The target is a RadC-like JAB domain-containing protein from unclassified Candidatus Epulonipiscium.

Target sequence: MEKKIVMALNSADKKIFFEPQFDDMPSGLKEELKAGIIKLTDQVKGIIVVSFNENGNLIIEHQDAFPDEINVDYVINEFLNSKTQLLKSLKIWYLIYKTKEGKLAREALLKPNRPVR

Starting minibinder sequence: SKKKLRLLRAALLRIAGTTFLTALFEDEDDPDSSDVYFITWEVNADGTAEKQPLMAIRLDLDSDPADIIDVDDVEVSFDEVAAALRAVLDEEAQ

Here is the predicted structure of the unmutated complex.
């Protein structure tokens, strides 16, 4: 359905393009994600695009016409399986901060019975 | 040292078959502060949460900017969290 690009990396020059709307990602999560995607380019050549889907799950796509896609998909899936905790943290951050559902949940918790100053 | 937080309220956040506990906290040592804290846990299939939270967000109620903070910079009573989780799960089942 609808995806939101969070970053793109060209394996040739290692230059990262990070979407401004995600600049508020916590630095620990951002650095771990960047480091992981940079390391992935040692195994996957071309342009790697990282997105959040509507449910806050990361989608990693390879935009290259050359390689056997089965092998690239395997490497990407092994990367994702090795980063389960990072992916959970990114999902929660996205759900709380970047979705309407997260905003509504935050607003609901804040409105009723707020502490009196 | 870690900032000690007191639980105020909690809610479930359910997306695509995954359940999270999102809870609101205040600074235990300064309850008059405009800062409040949202902390999020993954809820296991058996209805429990792990002690280590996934994320902590500080919100300044007066200015509305939210900051993501390191979960290791805050301290919460997990007994309060576990009790709140049981309460929201029981309320949902009714």
């Amino acid at each position: 359905m609808e995806k939101k690009i969070v970053m793109a990396l060209n394996s040739a020059d290692k230059k990262i393009f990070f979407e401004p709307q995600f600049d508020d990602m916590p630095s620990g999560l951002k650095e771990e994600l960047k480091a992981g995607i940079i390391k992935l380019t040692d195994q996957v050549k071309g342009i790697i695009v990282v997105s959040f889907n509507e449910n806050g799950n990361l989608i990693i796509e390879h935009q290259d016409a050359f390689p056997d896609e089965i092998n690239v998909d395997y490497v990407i899936n092994e990367f994702l399986n090795s980063k389960t905790q990072l992916l959970k943290s990114l999902k929660i951050w996205y759900l709380i901060y970047k979705t309407k559902e997260g905003k509504l949940a935050r607003e609901a918790l804040l409105k009723p019975n707020r502490p009196v100053r | 040292s870690k900032k000690k937080l007191r639980l105020l309220r909690a809610a479930l956040l359910r997306i695509a078959g995954t359940t999270f506990l999102t809870a609101l906290f205040e600074d235990e040592d300064d309850p008059d502060s405009s800062d409040v804290y949202f902390i999020t846990w993954e809820v296991n299939a058996d209805g429990t949460a792990e002690k280590q939270p996934l994320m902590a967000i500080r919100l300044d109620l007066d200015s509305d900017p939210a900051d993501i903070i390191d979960v290791d910079d805050v301290e919460v009573s997990f007994d309060e969290v576990a009790a709140a989780l049981r309460a929201v799960l029981d309320e949902e089942a009714q």

Every structure and effect described here is computed by prediction rather than measured.

## Design 1: T40V

T40V is predicted to make the binder bind the target worse. Binder T40, on strand 3, rests against I92 in a target helix. Valine replaces its hydroxyl with a methyl, which would seem to suit a nonpolar neighbor, yet the complex can no longer be placed reliably, and the contacts do not say why. The starting sequence remains the working design.

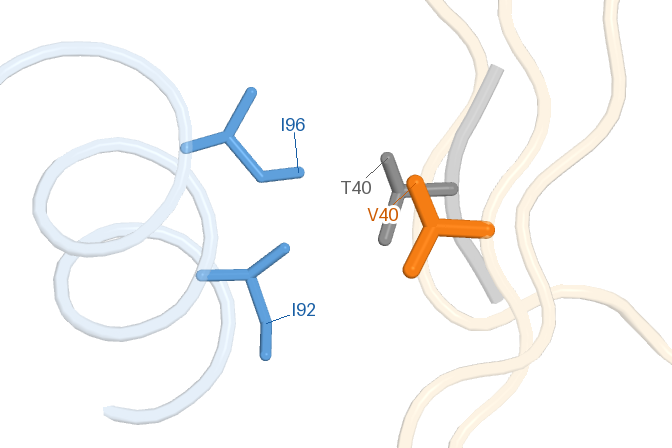
T40V near target I92 and I96, with the old side chain in gray, the new one in orange and target residues in blue. Each close-up shows one of several predicted models, with close polar atoms joined by dashes; the description keeps to bonds found in a majority of the models.

## Design 2: R9M/A10T/D62E

Introduced into the working design, R9M/A10T/D62E loosens predicted binding. On strand 1, binder R9 lies against target L109 and hydrogen-bonds to its backbone, while A10 only grazes L109 and loop residue D62 has no consistent partner. Methionine's side chain cannot donate that bond, a plausible cause, although the new pose is too uncertain to interpret. The working design is unchanged.

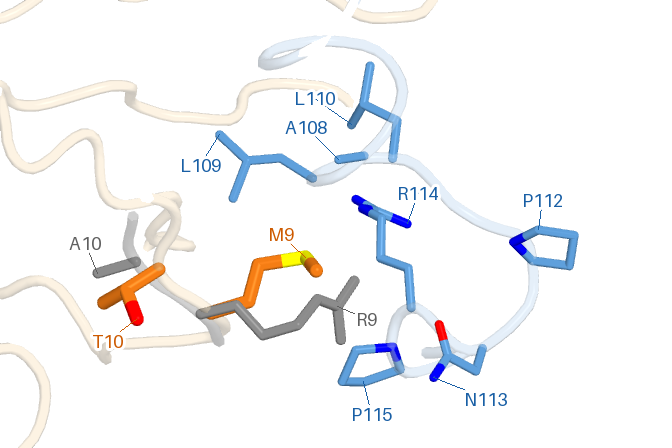
R9M and A10T beside target A108 to L110 and P112 to P115.

## Design 3: L61E

The sequence containing L61E is predicted to bind much more tightly. Binder L61 sits in a loop and just brushes target L110. The glutamate makes no lasting contact, but binder P65 now meets target Y97. Direct contacts hardly explain so large a gain; a charged residue may suit this peripheral position better and help the loop settle. L61E enters the working design.

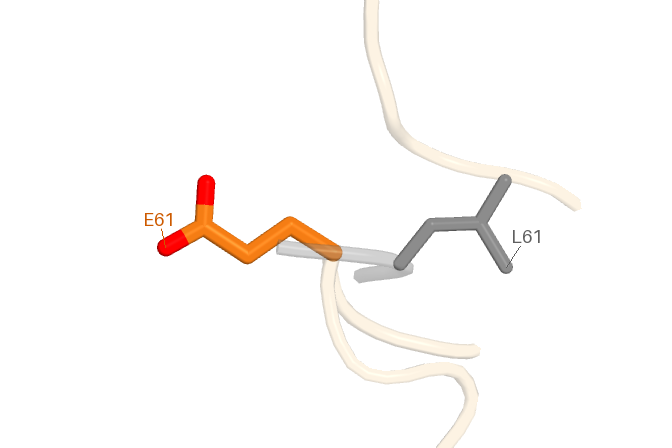
L61E, with the old binder laid onto the new pose and no target residue close enough to be drawn.

## Design 4: T22L/I57F/I68L

T22L/I57F/I68L gives a predicted gain in affinity. On binder strand 2, T22 contacts only target L109, whereas leucine reaches I96, A105, R106 and L109. On strand 4, I57 skims target W93 and Y97, while phenylalanine settles against both and against P26. Binder loop position 68 keeps target P26 and L29. Fuller coverage of nonpolar and aromatic surface probably helps, though no substitution is tested alone. All three are carried forward.

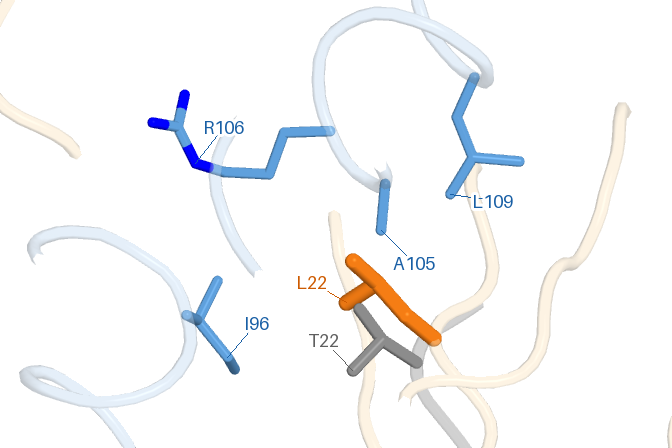
T22L among target I96, A105, R106 and L109.

## Design 5: I15L/L24A/L68Q

The predicted affinity of I15L/L24A/L68Q falls far below that of the working design. Binder I15, on strand 1, touches target L95, T99 and E101, but leucine keeps only L95. On strand 2, L24A gives up target L110 and most of its hold on L109. Binder Q68 still meets target P26 and L29, now offering them a polar amide. Each change plausibly weakens nonpolar packing, and a new salt bridge from binder E42 to target K88 does not compensate. None is kept.

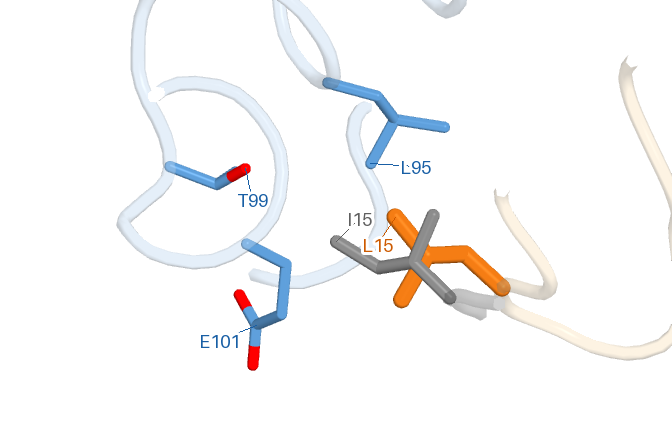
I15L beside target L95, T99 and E101.

## Design 6: L24D/F38V/L54M

In the L24D/F38V/L54M variant, predicted recognition of the target is much poorer. Binder D24 loses target L110 and puts a carboxylate against nonpolar L109. On strand 3, F38V forfeits target R106, L109 and L110, while on strand 4, M54 keeps target I92 and adds K88. Two neighboring side chains thus withdraw from the same pair of leucines, which likely contributes to the loss. The working design stands.

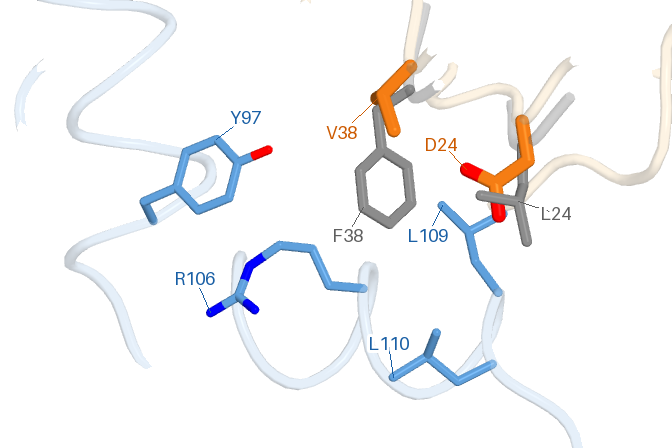
F38V and L24D near target Y97, R106, L109 and L110.

## Design 7: L59I

L59I makes no appreciable difference to predicted binding. Binder position 59, on strand 4, only grazes target Y97 with either side chain. Moving the branch point of so marginal a residue apparently matters little, and the working design retains leucine.

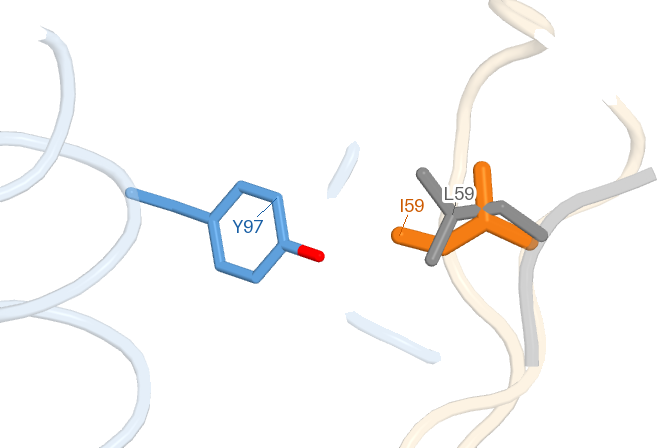
L59I near target Y97.

## Design 8: A23L/L54N/A66F

Built into the working design, A23L/L54N/A66F greatly loosens predicted binding. Binder position 23, on strand 2, stays at the fringe of target L109, and N54 sets a polar amide against target I92. In the binder's loop, A66F extends a contact with target Y97 to P26 and W93. Meanwhile binder L22 loses target A105 and R106, and L24 loses L109. The added ring may displace the sheet, or asparagine may suit I92 poorly. The set is dropped.

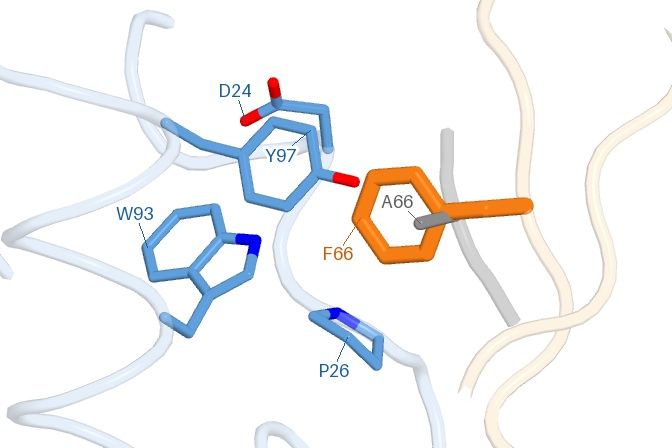
A66F with target D24, P26, W93 and Y97.

## Design 9: A11V/I15V/T40V

The sequence containing A11V/I15V/T40V is predicted to bind more tightly. On strand 1, binder A11 touches only target L109, whereas valine also reaches A105 and A108. V15 retains target L95, T99 and E101, and V40 retains target I96. Binder L13 gains target A105 and F20 regains I92, although L22 keeps only I96. Compact, branched side chains favor strands and may fit snugly against the target's helices.

T40V was unfavorable alone, when it faced target I92. Either its new surroundings suit it better or the other substitutions outweigh it. All three join the working design.

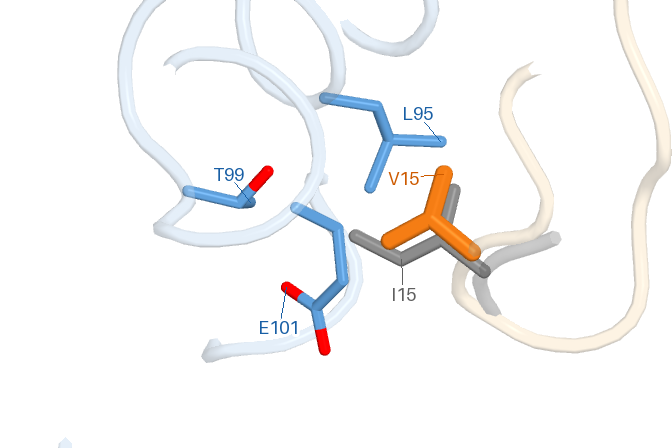
I15V beside target L95, T99 and E101.

## Design 10: F38Q/W41Y/R58E

F38Q/W41Y/R58E brings no real change in expected affinity. Binder F38 spans target I96, Y97, R106 and L109, and glutamine keeps only L109. Binder positions 41 and 58, on strands 3 and 4, have no persistent target partner before or after. The ring at 38 therefore seems dispensable here despite its reach. The working design stays as it is.

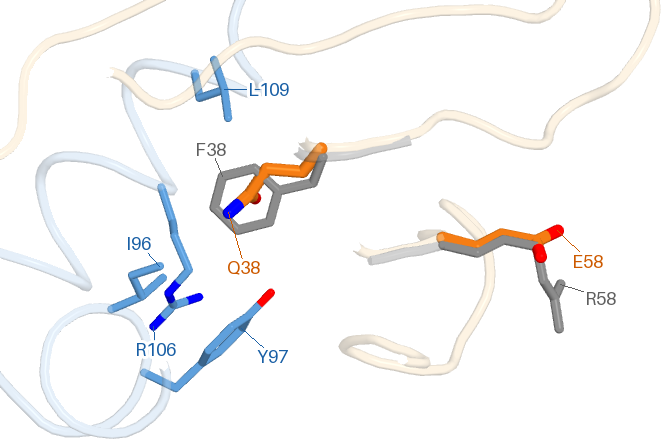
F38Q and R58E with target I96, Y97, R106 and L109.

## Design 11: L22I/M55W/D64V

The predicted affinity of L22I/M55W/D64V trails that of the working design. Binder I22 adds target L109 to I96. On strand 4, W55 keeps methionine's contacts with target S89 and I92 and hydrogen-bonds to S89, while D64V removes a binder loop charge close to the like-charged target D24. These look helpful, but binder F38 and V40 both lose target I96. The bulky indole may shift the sheet, though the cause is not isolated. None is adopted.

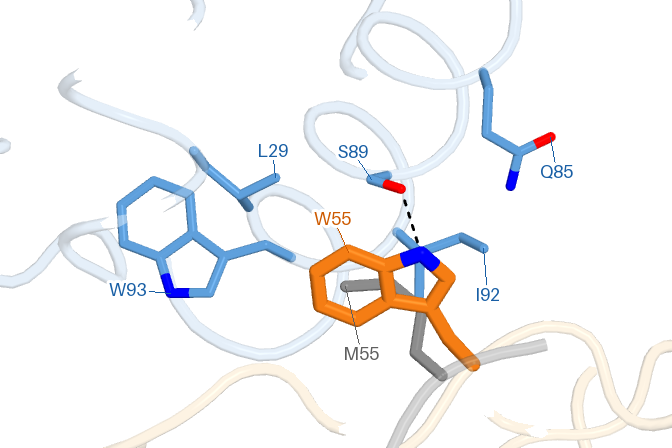
M55W among target L29, Q85, S89, I92 and W93.

## Design 12: V40I/L54V/A66S

In the V40I/L54V/A66S variant, predicted recognition is intact. Binder I40 still meets target I96, and V54 still meets I92, so both sites seem to accept another branched aliphatic residue. Binder A66 lightly touches target D24, P26 and Y97; serine forms a hydrogen bond to Y97, with no net benefit for the set. The working design is retained.

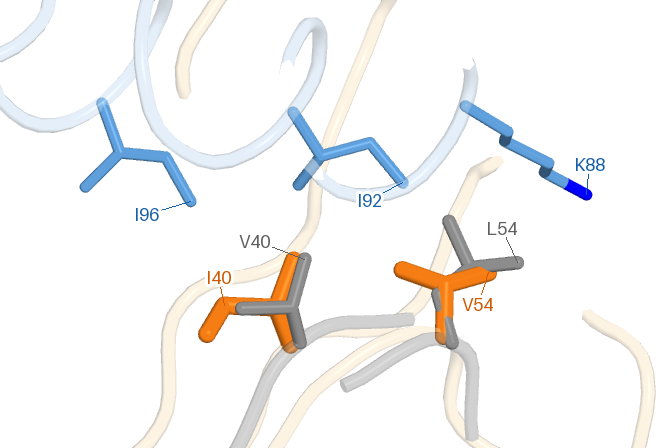
V40I and L54V near target K88, I92 and I96.

## Design 13: F20Y/F38I/L59V

F20Y/F38I/L59V leaves predicted binding about the same. On strand 2, binder F20 contacts target I92 and L95, and tyrosine keeps L95. Binder I38 holds only target L109, and V59 remains marginal beside target Y97. This again suggests that position 38 needs no aromatic ring. The substitutions are not carried forward.

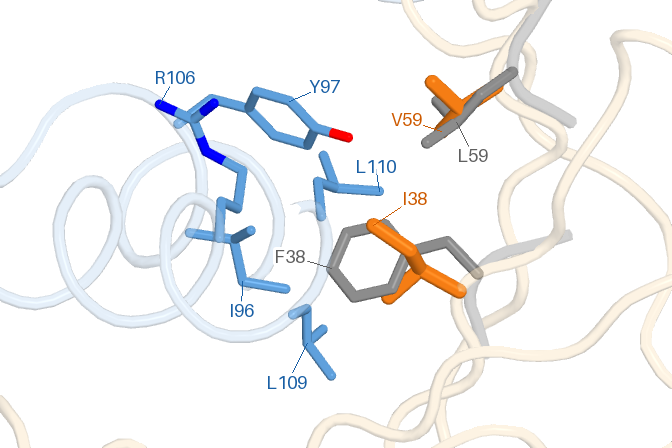
F38I and L59V near target I96, Y97, R106, L109 and L110.

## Design 14: L13F/L22F/A66R

Placed in the working design, L13F/L22F/A66R sharply weakens predicted binding. On strand 1, binder F13 adds target L95 to leucine's contacts with I96, E101, G102 and A105. Binder F22 spreads from target I96 to A105, R106 and L109, and R66 lies against target D24. However, binder V11 loses target A108, A16 loses L95 and F20 loses I92. Two rings crowded onto one patch may prop the sheet away, and the long side chain at 66 could also interfere. The set is discarded.

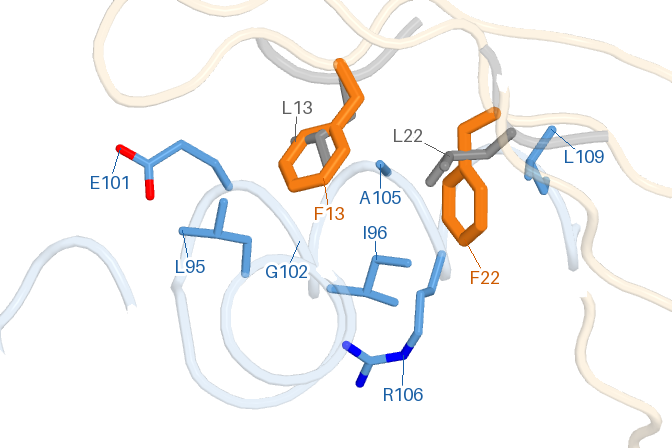
L13F and L22F against target L95, I96, E101, G102, A105, R106 and L109.

## Design 15: R9F/D64R/L68Y

The sequence containing R9F/D64R/L68Y is predicted to bind more loosely. Binder F9 touches target L109 and R114, but gives up arginine's contact with P112 and its hydrogen bond to the L109 backbone. Binder R64 finds no stable partner, even though its charge now complements target D24. Binder Y68 loses target P26 and scarcely reaches L29. The changes at 9 and 68 are the likelier costs, and the working design is kept.

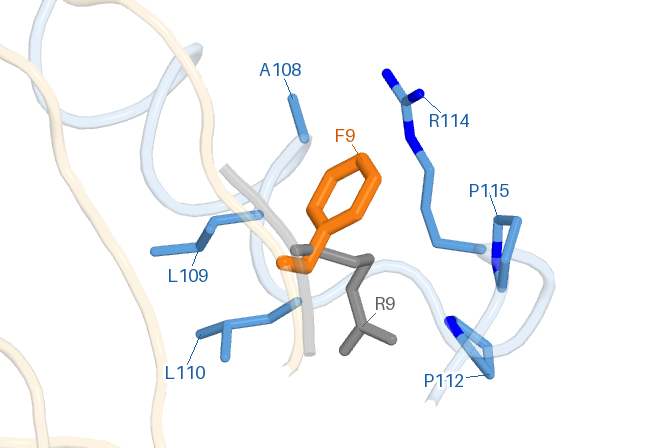
R9F near target A108, L109, L110, P112, R114 and P115.

## Design 16: F57Y/P65S/L68R

F57Y/P65S/L68R gives a large predicted loss in affinity. Binder Y57 preserves the contacts with target P26 and W93, but P65S loses target D24 and removes a conformational restraint from the binder's loop. Binder R68 keeps target L29 and hydrogen-bonds to S89, while leaving P26. A more flexible loop carrying a charge into a nonpolar site could explain the decline. None of these is retained.

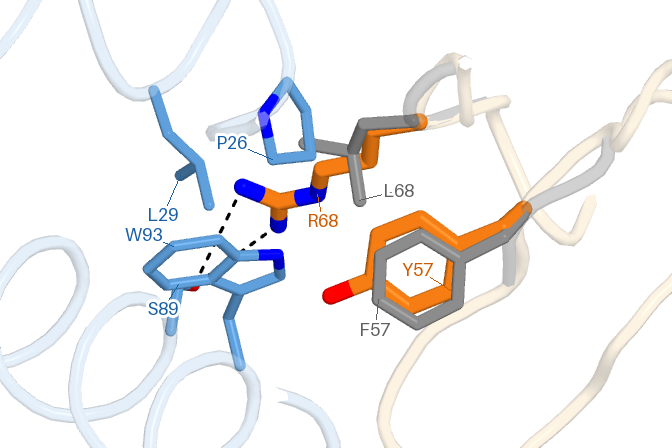
L68R and F57Y with target P26, L29, S89 and W93.

## Design 17: A10I/V15I/A16V

The predicted affinity of A10I/V15I/A16V roughly equals that of the working design. Binder position 10 still only brushes target L109, I15 has valine's partners L95, T99 and E101, and loop residue V16 keeps alanine's contacts with target N55 and L95. The extra carbons find no new partners, and position 15 appears to accept either beta-branched residue. The working design does not change.

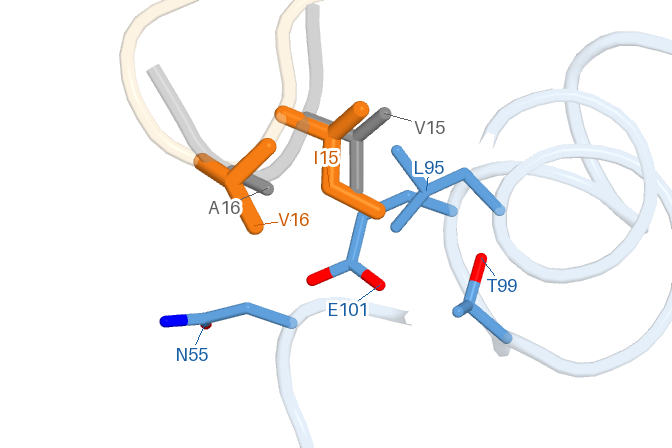
V15I and A16V beside target N55, L95, T99 and E101.

## Design 18: F38D/M55V/P65W

In the F38D/M55V/P65W variant, predicted recognition is essentially unchanged. Binder D38 retains only a glancing contact with target L109, and V40 loses target I96. Binder V55 keeps target S89 and I92, and W65 keeps target D24. Tolerance of even aspartate at 38 suggests that L24D, rather than F38V, was the main cost in design 6, although that background differed. The set is not adopted.

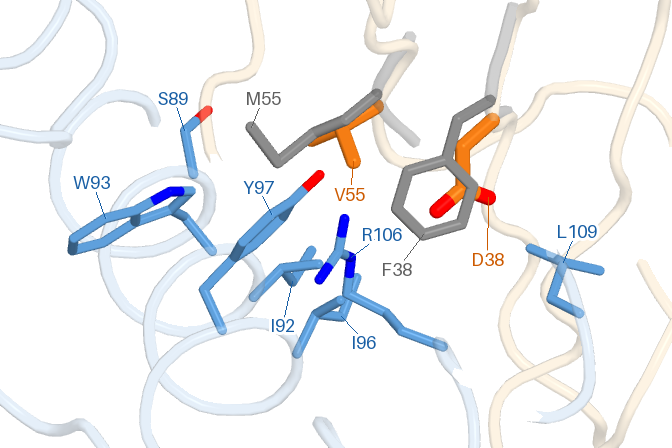
M55V and F38D with target S89, I92, W93, I96, Y97, R106 and L109.

## What the target wants from a binder

The best design overall is design 9, which carries A11V/I15V/T22L/T40V/I57F/L61E/I68L. It has a confidently modelled interface and is predicted to bind far better than the starting sequence.

Final sequence: SKKKLRLLRAVLLRVAGTTFLLALFEDEDDPDSSDVYFIVWEVNADGTAEKQPLMAFRLDEDSDPADLIDVDDVEVSFDEVAAALRAVLDEEAQ

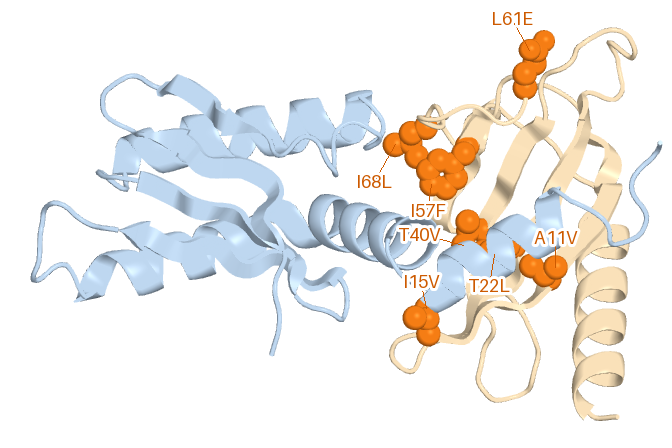
The whole final complex, with the target in pale blue, the binder in pale orange and side chains that differ from the start as orange spheres.

The predictions favor a sheet of medium-sized nonpolar side chains laid across the target's helices. Binder V11, L13 and L22 cover the surface from target I96 to L109, and L24 holds L109 and L110. Valine or isoleucine suits binder position 15 against target L95, and position 40 against I96. Binder F20 and aliphatic residues at 54 and 55 cover target I92, while F57 and L68 cover P26, W93 and L29. At the edges, the predictions favor binder R9, with its hydrogen bond to the target backbone, and glutamate at 61, the only substitution to improve predicted binding on its own. Binder positions 38 and 59 are permissive.

Most substitutions came in groups, so the cautions are inferences. The predictions disfavor shrinking or charging binder L24, replacing R9 with a nonpolar residue, and putting polar side chains at 54 or 68. They also disfavor added bulk at 13, 22, 55 and 66, where new contacts coincide with losses elsewhere on the sheet.